# Tuning a helical minibinder against a bacterial phosphatase-like domain

The starting design is an 87-residue minibinder that lays its first helix across the target, supported by its third helix and the loop that follows. The target is the phosphatase-like domain of a bacterial beta-lactamase hydrolase-like protein.

Target sequence: MKIINLTDHLAVSAQPTPADMATLAADGYQTVICNRPDGETDGQPTMADMEAAATAAGLRFVRYPVNATTFPGAAPADMAAEFDNQEKTLAYCRTGTRCTNLWVVTRSEEQRGEAEAKALALGFELSLANQAR

Starting binder sequence: QEEPLSKEELALYMDVVEDFQLEYRQAAEQNEQQGQGQGLTRQQMRRLRRKMRRKLRALGNPRLRRRFMRFMRRNPYYRDFYRFLNQ

This is the structural model for those sequences.
């Protein structure tokens, strides 16, 4: 499973499997955030299945699904709080791109330029964050 | 002068971008697991290019396809991918 670090505490990834939850827990992760709505692809694990696997592994599971039409969701301040706490956190969507756009759009005004530069250097497309302003 | 994408256009664009990112990353991860190091082989790049061109054609709207390609070209981290799709 490929994990891309955004900060010392926050990483993003493409869709994990339910089995990956035990691996994340063994690696010291504490929280998994799902930014991916159910039903996007055939065979996609549901949020319910992912939450059950995460909980069984001792991880906290946070549901915050977004797509391009609902971005940045109903409560971006809640996402900011989840991204900025001291817990070792993995956020996932289909590719990690929506998670990264949520992270960028929830940065303070002072921090946004640096966050954008980092996300772009990591190869993420930022049209969602840019168009949400 | 390029206008922002509508919500519907942005959704289609992000589907194309995410398909490309997923295909690229999966192939690169397989290569790393096999000890080949970084990136994709030339043959893998040709195969990916063909798949992405087919996905863009399946949109069925040549103006939308051209708009997406131009939009990708303006992104500094996707400019090399834009060149790869056209060559």
């Amino acid at each position: 499973m490929k994990i891309i670090n955004l900060t010392d505490h926050l990483a993003v990834s493409a869709q994990p499997t339910p089995a990956d939850m035990a691996t994340l827990a063994a690696d010291g992760y504490q929280t998994v955030i799902c930014n991916r709505p159910d039903g996007e692809t055939d065979g996609q694990p549901t949020m319910a299945d992912m939450e059950a696997a995460a909980t069984a592994a001792g991880l906290r599971f946070v549901r915050y699904p977004v797509n391009a039409t609902t971005f940045p969701g109903a409560a971006p301040a809640d996402m900011a709080a989840e991204f900025d706490n001291q817990e070792k956190t993995l956020a996932y969507c289909r590719t990690g791109t929506r998670c990264t756009n949520l992270w960028v759009v929830t940065r303070s005004e002072e921090q946004r330029g640096e966050a954008e530069a980092k996300a772009l250097a990591l190869g993420f497309e930022l049209s969602l964050a840019n168009q949400a302003r | 002068q390029e206008e922002p994408l509508s919500k519907e256009e942005l959704a289609l664009y992000m589907d194309v971008v995410e398909d490309f990112q997923l295909e690229y990353r999966q192939a690169a991860e397989q290569n790393e697991q096999q000890g080949q190091g970084q990136g994709l082989t030339r043959q893998q790049m040709r195969r990916l290019r063909r798949k992405m061109r087919r996905k863009l054609r399946a949109l069925g709207n040549p103006r939308l396809r051209r708009r997406f390609m131009r939009f990708m070209r303006r992104n500094p981290y996707y400019r090399d991918f834009y060149r790869f799709l056209n060559q």

All structures and outcomes here come from a prediction model rather than from experiment, and real binding may differ.

Along helix 1, binder Leu10 and Met14 rest against target Leu128, while binder Tyr13 and Val17 meet target Glu125. Binder Glu18 and Asp19 form salt bridges with target Arg98 and Arg94, respectively, and binder Gln21 and Arg25 add hydrogen bonds. Farther along the chain, binder Phe71 touches target Ser127, and binder Tyr77 lies against target Leu120. Each mutant is made from the best design so far and compared with it.

## Helix 1 and the loop after helix 3

The first mutant changes binder alanine 11 to glutamine and ranks far worse. Ala11, in helix 1, only grazes target Ala68, and with glutamine the model cannot place the binder reliably. A polar amide may be awkward beside this small nonpolar side chain, but so faint a contact does not establish the cause.

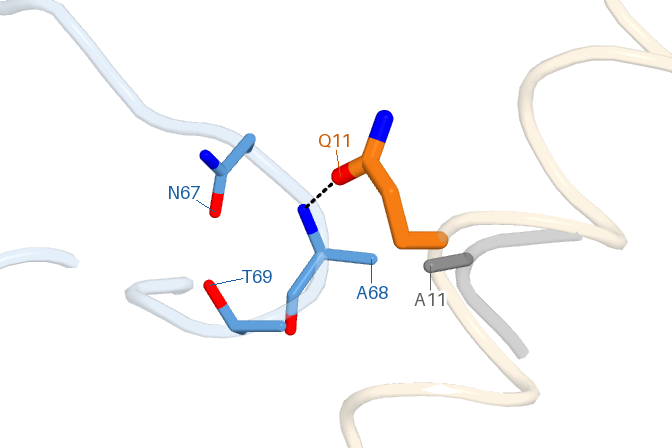
Binder alanine 11 to glutamine near target Asn67, Ala68 and Thr69, with the old side chain gray, the new one orange and target residues blue. Each close-up shows one of several predicted models, with close polar atoms joined by dashes; only those that persist from model to model count as bonds in the text.

Changing binder tyrosine 77 to leucine is predicted to boost binding greatly. This loop position trades its contact with target Leu120 for one with Gly123, whose lack of a side chain lets a neighbor approach the backbone. Elsewhere, binder Tyr13 reaches target Ser127, binder Asp15 pairs with target Arg94, and binder Asn75 hydrogen bonds to the backbone of target Phe124. The gain may therefore reflect a resettling of the whole interface. Leu77 is carried forward.

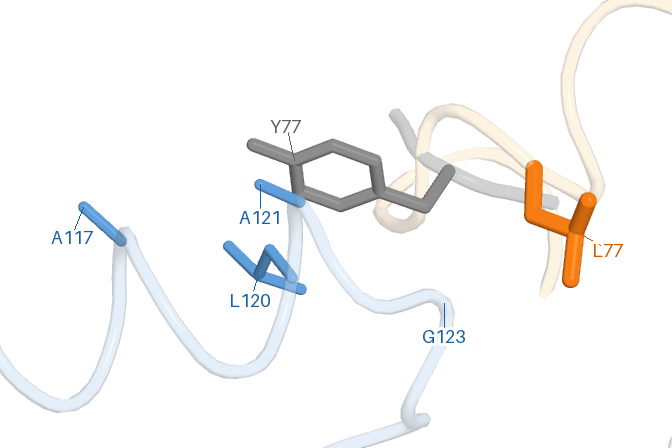
Binder tyrosine 77 to leucine, beside target Leu120, Ala121 and Gly123.

A mutant combining binder leucine 5 to glutamate, valine 17 to isoleucine, leucine 22 to valine and phenylalanine 71 to leucine is far inferior by the score. Before the change, the backbone of binder Leu5 bonds to target Gln131, Val17 lies against target Glu125, Leu22 covers target Arg94 and Thr95, and Phe71 makes only light contacts. The mutant has no dependable docked position, and no single mutation can be blamed.

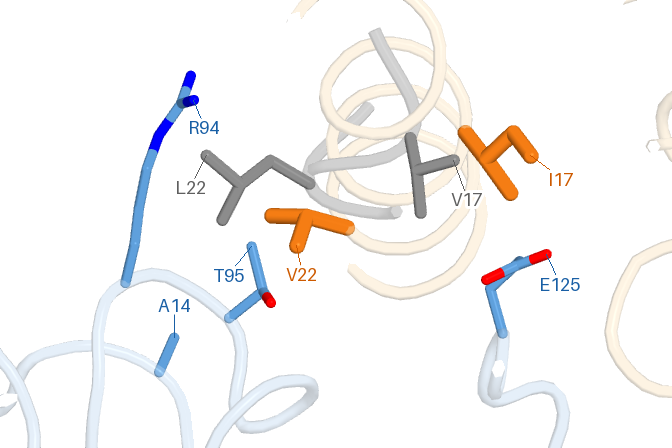
Binder leucine 22 to valine and valine 17 to isoleucine, overlaid on the earlier pose near target Arg94, Thr95 and Glu125.

Binder glutamate 32 to lysine is expected to reduce affinity sharply. Glu32, far along helix 1, forms a salt bridge with target Lys2. The mutation sets two positive charges where opposite ones attracted, a plausible reason why the binder's placement becomes uncertain.

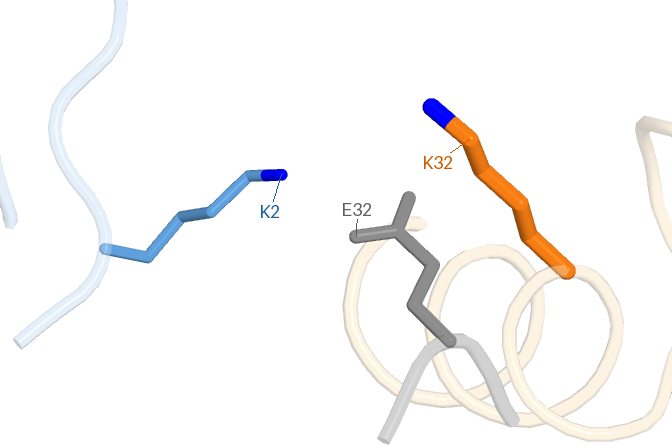
Binder glutamate 32 to lysine, next to target Lys2.

With binder leucine 77 changed to phenylalanine, the design ranks much worse. Leucine sits against target Gly123, whereas the phenylalanine mutant yields no trustworthy complex. A rigid ring may fit less easily here, although the starting design docks with tyrosine, so ring size alone cannot be the explanation.

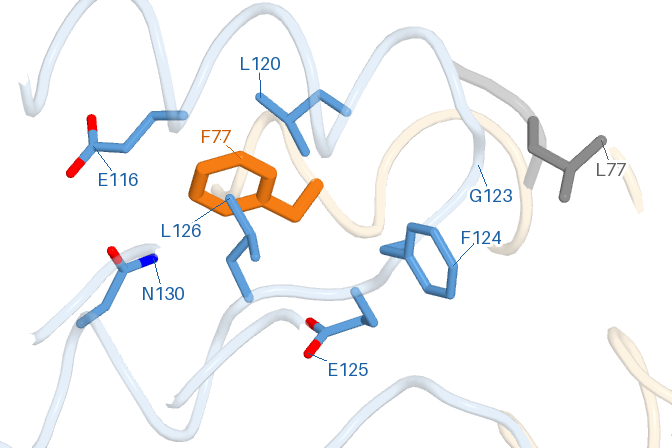
Binder leucine 77 to phenylalanine, overlaid on the earlier pose near target Leu120, Gly123 and Phe124.

## The middle of helix 1 and the face of helix 3

Binder arginine 25 to isoleucine is expected to enhance affinity. Arginine hydrogen bonds to the backbone of target Thr95 and leans on Phe124, while the shorter isoleucine only brushes target Lys2 and Thr95. Any benefit seems to be indirect. Binder Gln21 gains a hydrogen bond to target Thr95, binder Arg67 gains one to target Ser127, and binder Phe71 settles against target Glu125. Meanwhile, binder Pro4 and Tyr13 lose contact with target Gln131 and Ser127, respectively, and binder Glu18 gives up its bond to target Thr95. Ile25 joins Leu77 in the best design so far.

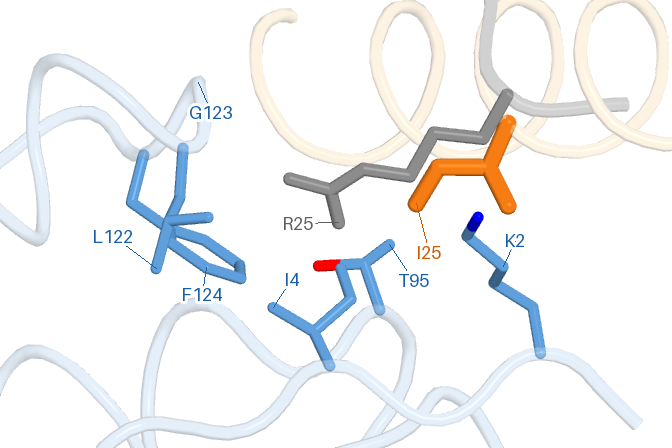
Binder arginine 25 to isoleucine, among target Lys2, Thr95 and Phe124.

Mutating binder phenylalanine 71 to isoleucine is predicted to diminish binding. The ring on helix 3 spreads over target Gly123, Phe124 and Glu125, but isoleucine just reaches Glu125. Binder Arg67 also loses its hydrogen bond to target Ser127, and binder Asn75 its bond to the backbone of target Leu120. New contacts from binder Tyr13 and Tyr78 do not compensate, suggesting that a broad, flat side chain helps seat this helix.

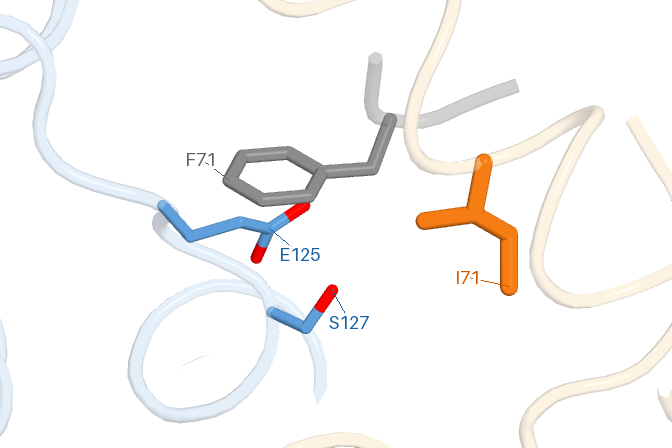
Binder phenylalanine 71 to isoleucine near target Glu125 and Ser127, with the old binder overlaid on the new pose.

Binder leucine 22 to methionine ranks worse. The longer side chain turns a glancing contact with target Arg94 and Thr95 into a firm one, and binder Lys7 and Tyr13 also gain contacts. However, binder Arg67 lets go of target Ser127, binder Phe71 leaves target Glu125, and binder Asn75 switches backbone partners. Closer contact on helix 1 may come at the expense of helix 3.

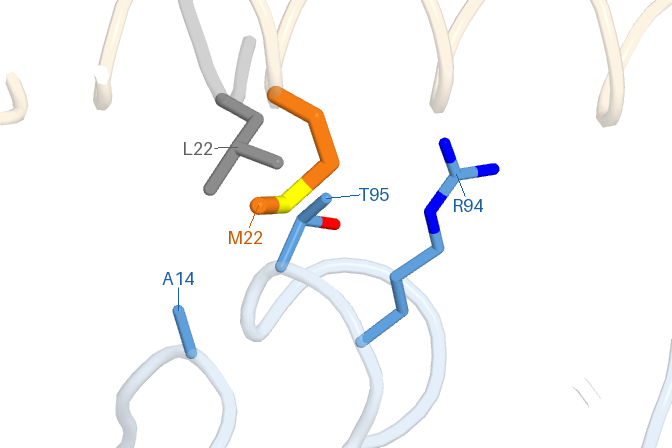
Binder leucine 22 to methionine, beside target Arg94 and Thr95.

Together, binder isoleucine 25 to methionine, glutamate 29 to alanine, arginine 67 to lysine and phenylalanine 71 to alanine give a mutant that is inferior by the score. Met25 makes fuller contact with target Thr95, but Ala29 cannot keep glutamate's hydrogen bond to the backbone of target Lys2. Lys67 loses arginine's bonds to target Ser127 and Gln131, and Ala71 retains little of the ring's coverage. These losses probably outweigh the gain, though their shares cannot be separated.

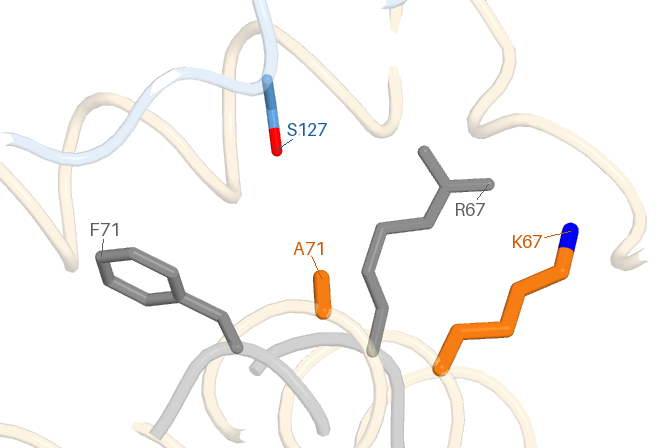
Binder phenylalanine 71 to alanine and arginine 67 to lysine near target Ser127, with the old binder overlaid on the new pose.

## Around target Leu128 and Gly123

Binder methionine 14 to glutamine, glutamate 29 to asparagine, arginine 65 to tyrosine and leucine 77 to arginine are jointly expected to reduce affinity severely. In the parent, Met14 lies against target Ala68 and Leu128, Glu29 bonds to target Lys2, Leu77 skims target Leu122 and Gly123, and Arg65 makes no lasting contact. The model finds no convincing arrangement for the mutant, so the responsible mutation is unknown.

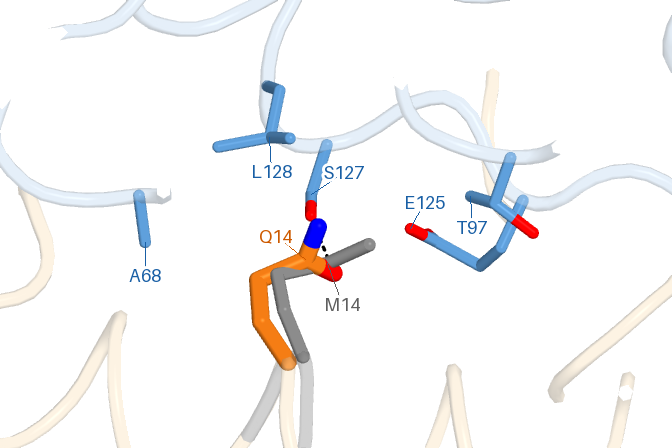
Binder methionine 14 to glutamine, near target Ala68, Glu125 and Leu128.

Returning binder leucine 77 to tyrosine leaves the ranking essentially unchanged. Tyrosine sits more fully against target Leu122 and Gly123, without a clear benefit. Leucine's earlier advantage thus appears to depend on context, since position 25 now holds isoleucine. Leu77 stays.

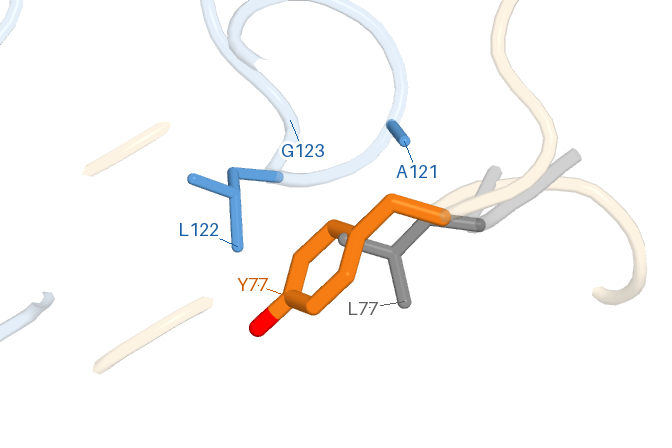
Binder leucine 77 to tyrosine, beside target Ala121, Leu122 and Gly123.

On its own, binder methionine 14 to glutamine scores about the same as the best design so far. Glutamine, similar in length to methionine, keeps the contacts with target Ala68 and Leu128 and adds a hydrogen bond to target Glu125. Binder Tyr13 regains target Ser127, but binder Glu2 comes near the like charge of target Glu125, perhaps offsetting the gains. The mutation is not kept.

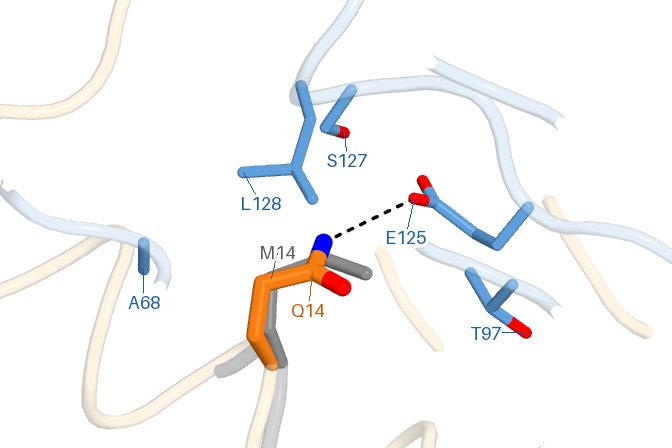
Binder methionine 14 to glutamine, among target Ala68, Thr97, Glu125 and Leu128.

## Along the length of helix 1

Binder isoleucine 25 to leucine makes no real difference to predicted binding. The faint contacts with target Lys2 and Thr95 fade away, which supports the idea that isoleucine contributes little directly. Ile25 remains.

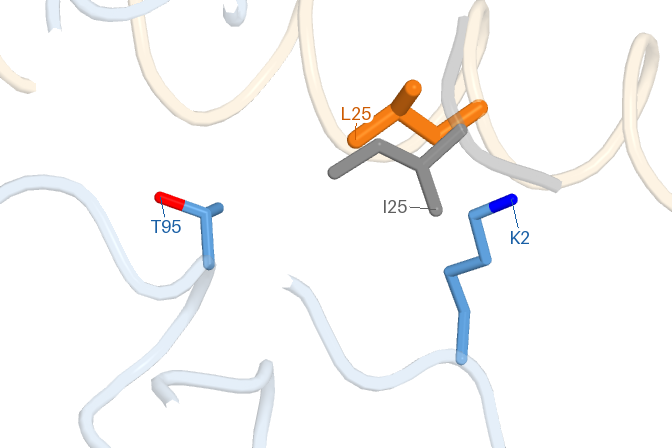
Binder isoleucine 25 to leucine, near target Lys2 and Thr95.

A large drop in affinity is expected from binder glutamate 18 to lysine. Glu18 lies against target Arg94 and Thr95 and forms salt bridges with both Arg94 and Arg98. Lysine would bring positive charge to this pair of arginines, and the resulting repulsion probably explains why the mutant cannot be docked with confidence.

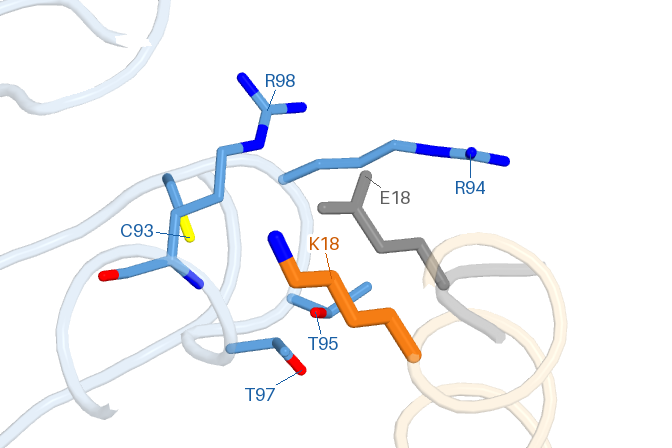
Binder glutamate 18 to lysine, overlaid on the earlier pose near target Arg94, Thr95 and Arg98.

Binder alanine 11 to leucine ranks level with the best design so far and is not adopted. Leucine extends over target Asn67, Ala68 and Thr69, and binder Leu10 also reaches Ala68. There is evidently room for a larger residue, so glutamine's earlier result may reflect its polarity or its different parent design.

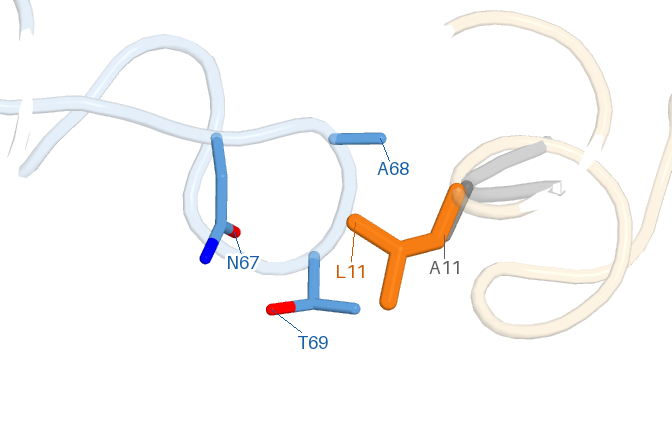
Binder alanine 11 to leucine, beside target Asn67, Ala68 and Thr69.

## Both helices and the adjoining loop

A mutant carrying binder methionine 14 to glutamine, isoleucine 25 to arginine, methionine 72 to leucine and leucine 77 to tyrosine is superior by the score. Gln14 again bonds to target Glu125, and Tyr77 rests against target Leu122 and Gly123. Arg25 finds new partners, touching target Ile4 and hydrogen bonding to the backbone of Leu122, while binder Gln21 loses its bond to target Thr95. Position 72, in helix 3, has no persistent target contact before or after. Gln14 and Tyr77 were each neutral alone, so the gain may come from the other mutations or from the combination. All four are carried forward.

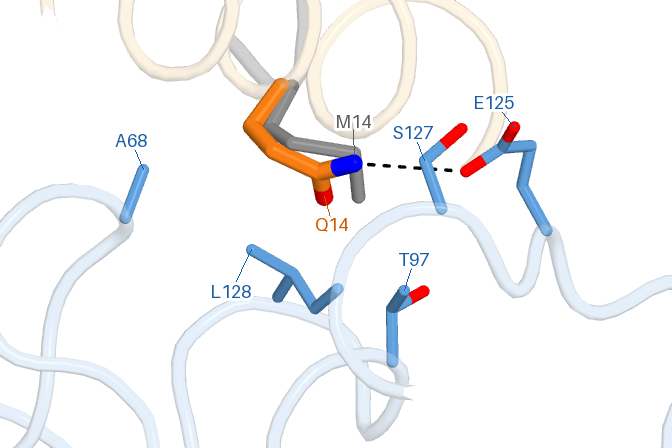
Binder methionine 14 to glutamine, shown with target Ala68, Glu125, Ser127 and Leu128.

Changing binder aspartate 15 to asparagine, glutamate 18 to aspartate, aspartate 19 to serine and phenylalanine 71 to leucine is predicted to diminish binding drastically. Facing target Arg94 and Arg98, the mutant removes two negative charges and shortens a third acidic side chain. It also drops the ring that covers target Phe124 and Glu125. No reliable complex emerges, and any of these losses could contribute.

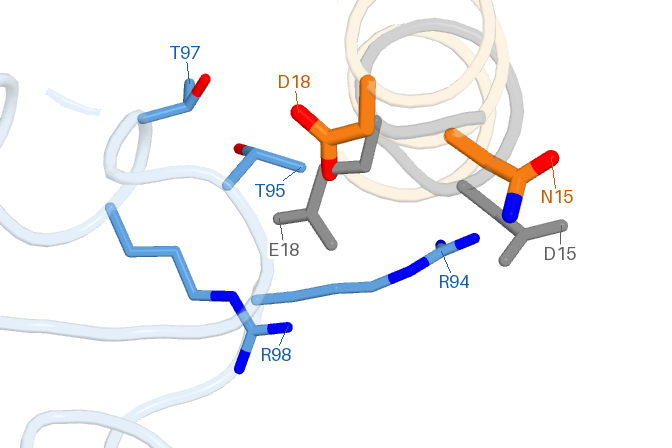
Binder glutamate 18 to aspartate and aspartate 15 to asparagine, overlaid on the earlier pose near target Arg94 and Arg98.

The combination of binder tyrosine 13 to leucine, aspartate 19 to glycine, arginine 67 to isoleucine and tyrosine 77 to arginine ranks far worse. It removes the groups that hydrogen bond to target Glu125, Ser127 and Gln131, the charge paired with Arg94 from position 19, and the ring against Leu122 and Gly123. Glycine may also loosen helix 1. The binder's placement is again uncertain, and the causes cannot be disentangled.

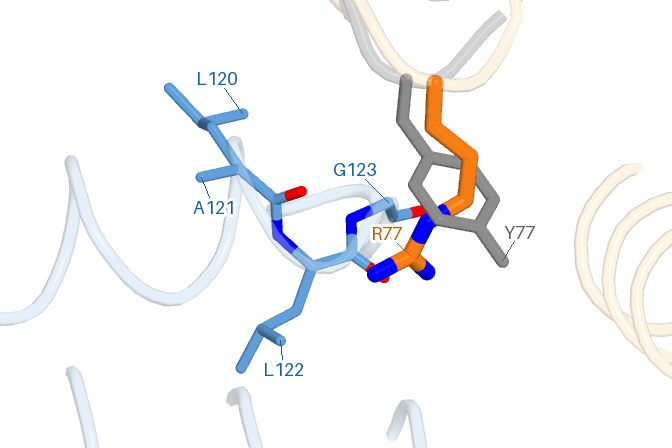
Binder tyrosine 77 to arginine, overlaid on the earlier pose near target Leu120, Leu122 and Gly123.

## What the target asks of a binder

The best design overall is the mutant with Gln14, Arg25, Leu72 and Tyr77. It ranks far better than the start and has a confidently predicted interface. Because positions 25 and 77 have reverted, its only net mutations are methionine 14 to glutamine and methionine 72 to leucine.

Final binder sequence: QEEPLSKEELALYQDVVEDFQLEYRQAAEQNEQQGQGQGLTRQQMRRLRRKMRRKLRALGNPRLRRRFMRFLRRNPYYRDFYRFLNQ

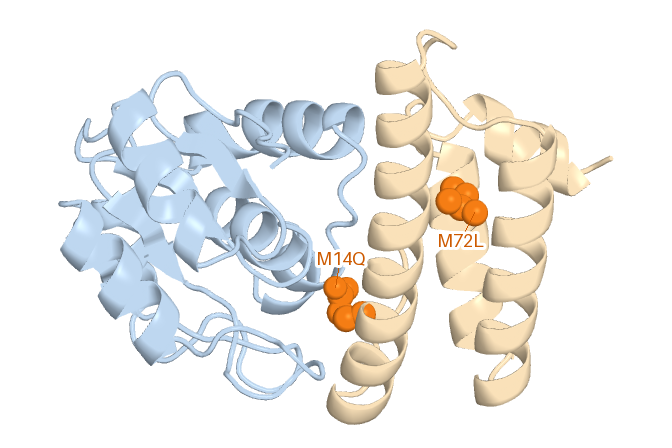
The final complex, with the target pale blue, the binder pale orange and the side chains that differ from the start as orange spheres.

The predictions favor acidic binder residues opposite target Arg94 and Arg98, especially Glu18, supported by Asp19. Around target Glu125 and Leu128, the favored design uses nonpolar Leu10 and Val17, with Tyr13 and Gln14 supplying both surface contact and hydrogen bonds. Binder Gln21 bonds to target Thr97 and the Gly123 backbone. On helix 3, the predictions favor an aromatic ring at 71 over target Phe124 and Glu125, and an arginine at 67 bonding to Ser127 and Gln131, although that arginine is only ever replaced alongside other residues.

Other binder positions depend on context: 14 accepts methionine or glutamine, 25 arginine, isoleucine or leucine, and 77 tyrosine or leucine. The predictions argue against lysine at 18 or 32, where it faces positive target residues, and against smaller side chains at 71. Glutamine at 11, methionine at 22 and phenylalanine at 77 are also disfavored where tested. Extra contact at one position does not by itself improve the ranking, and the predictions favor designs that keep both helices seated.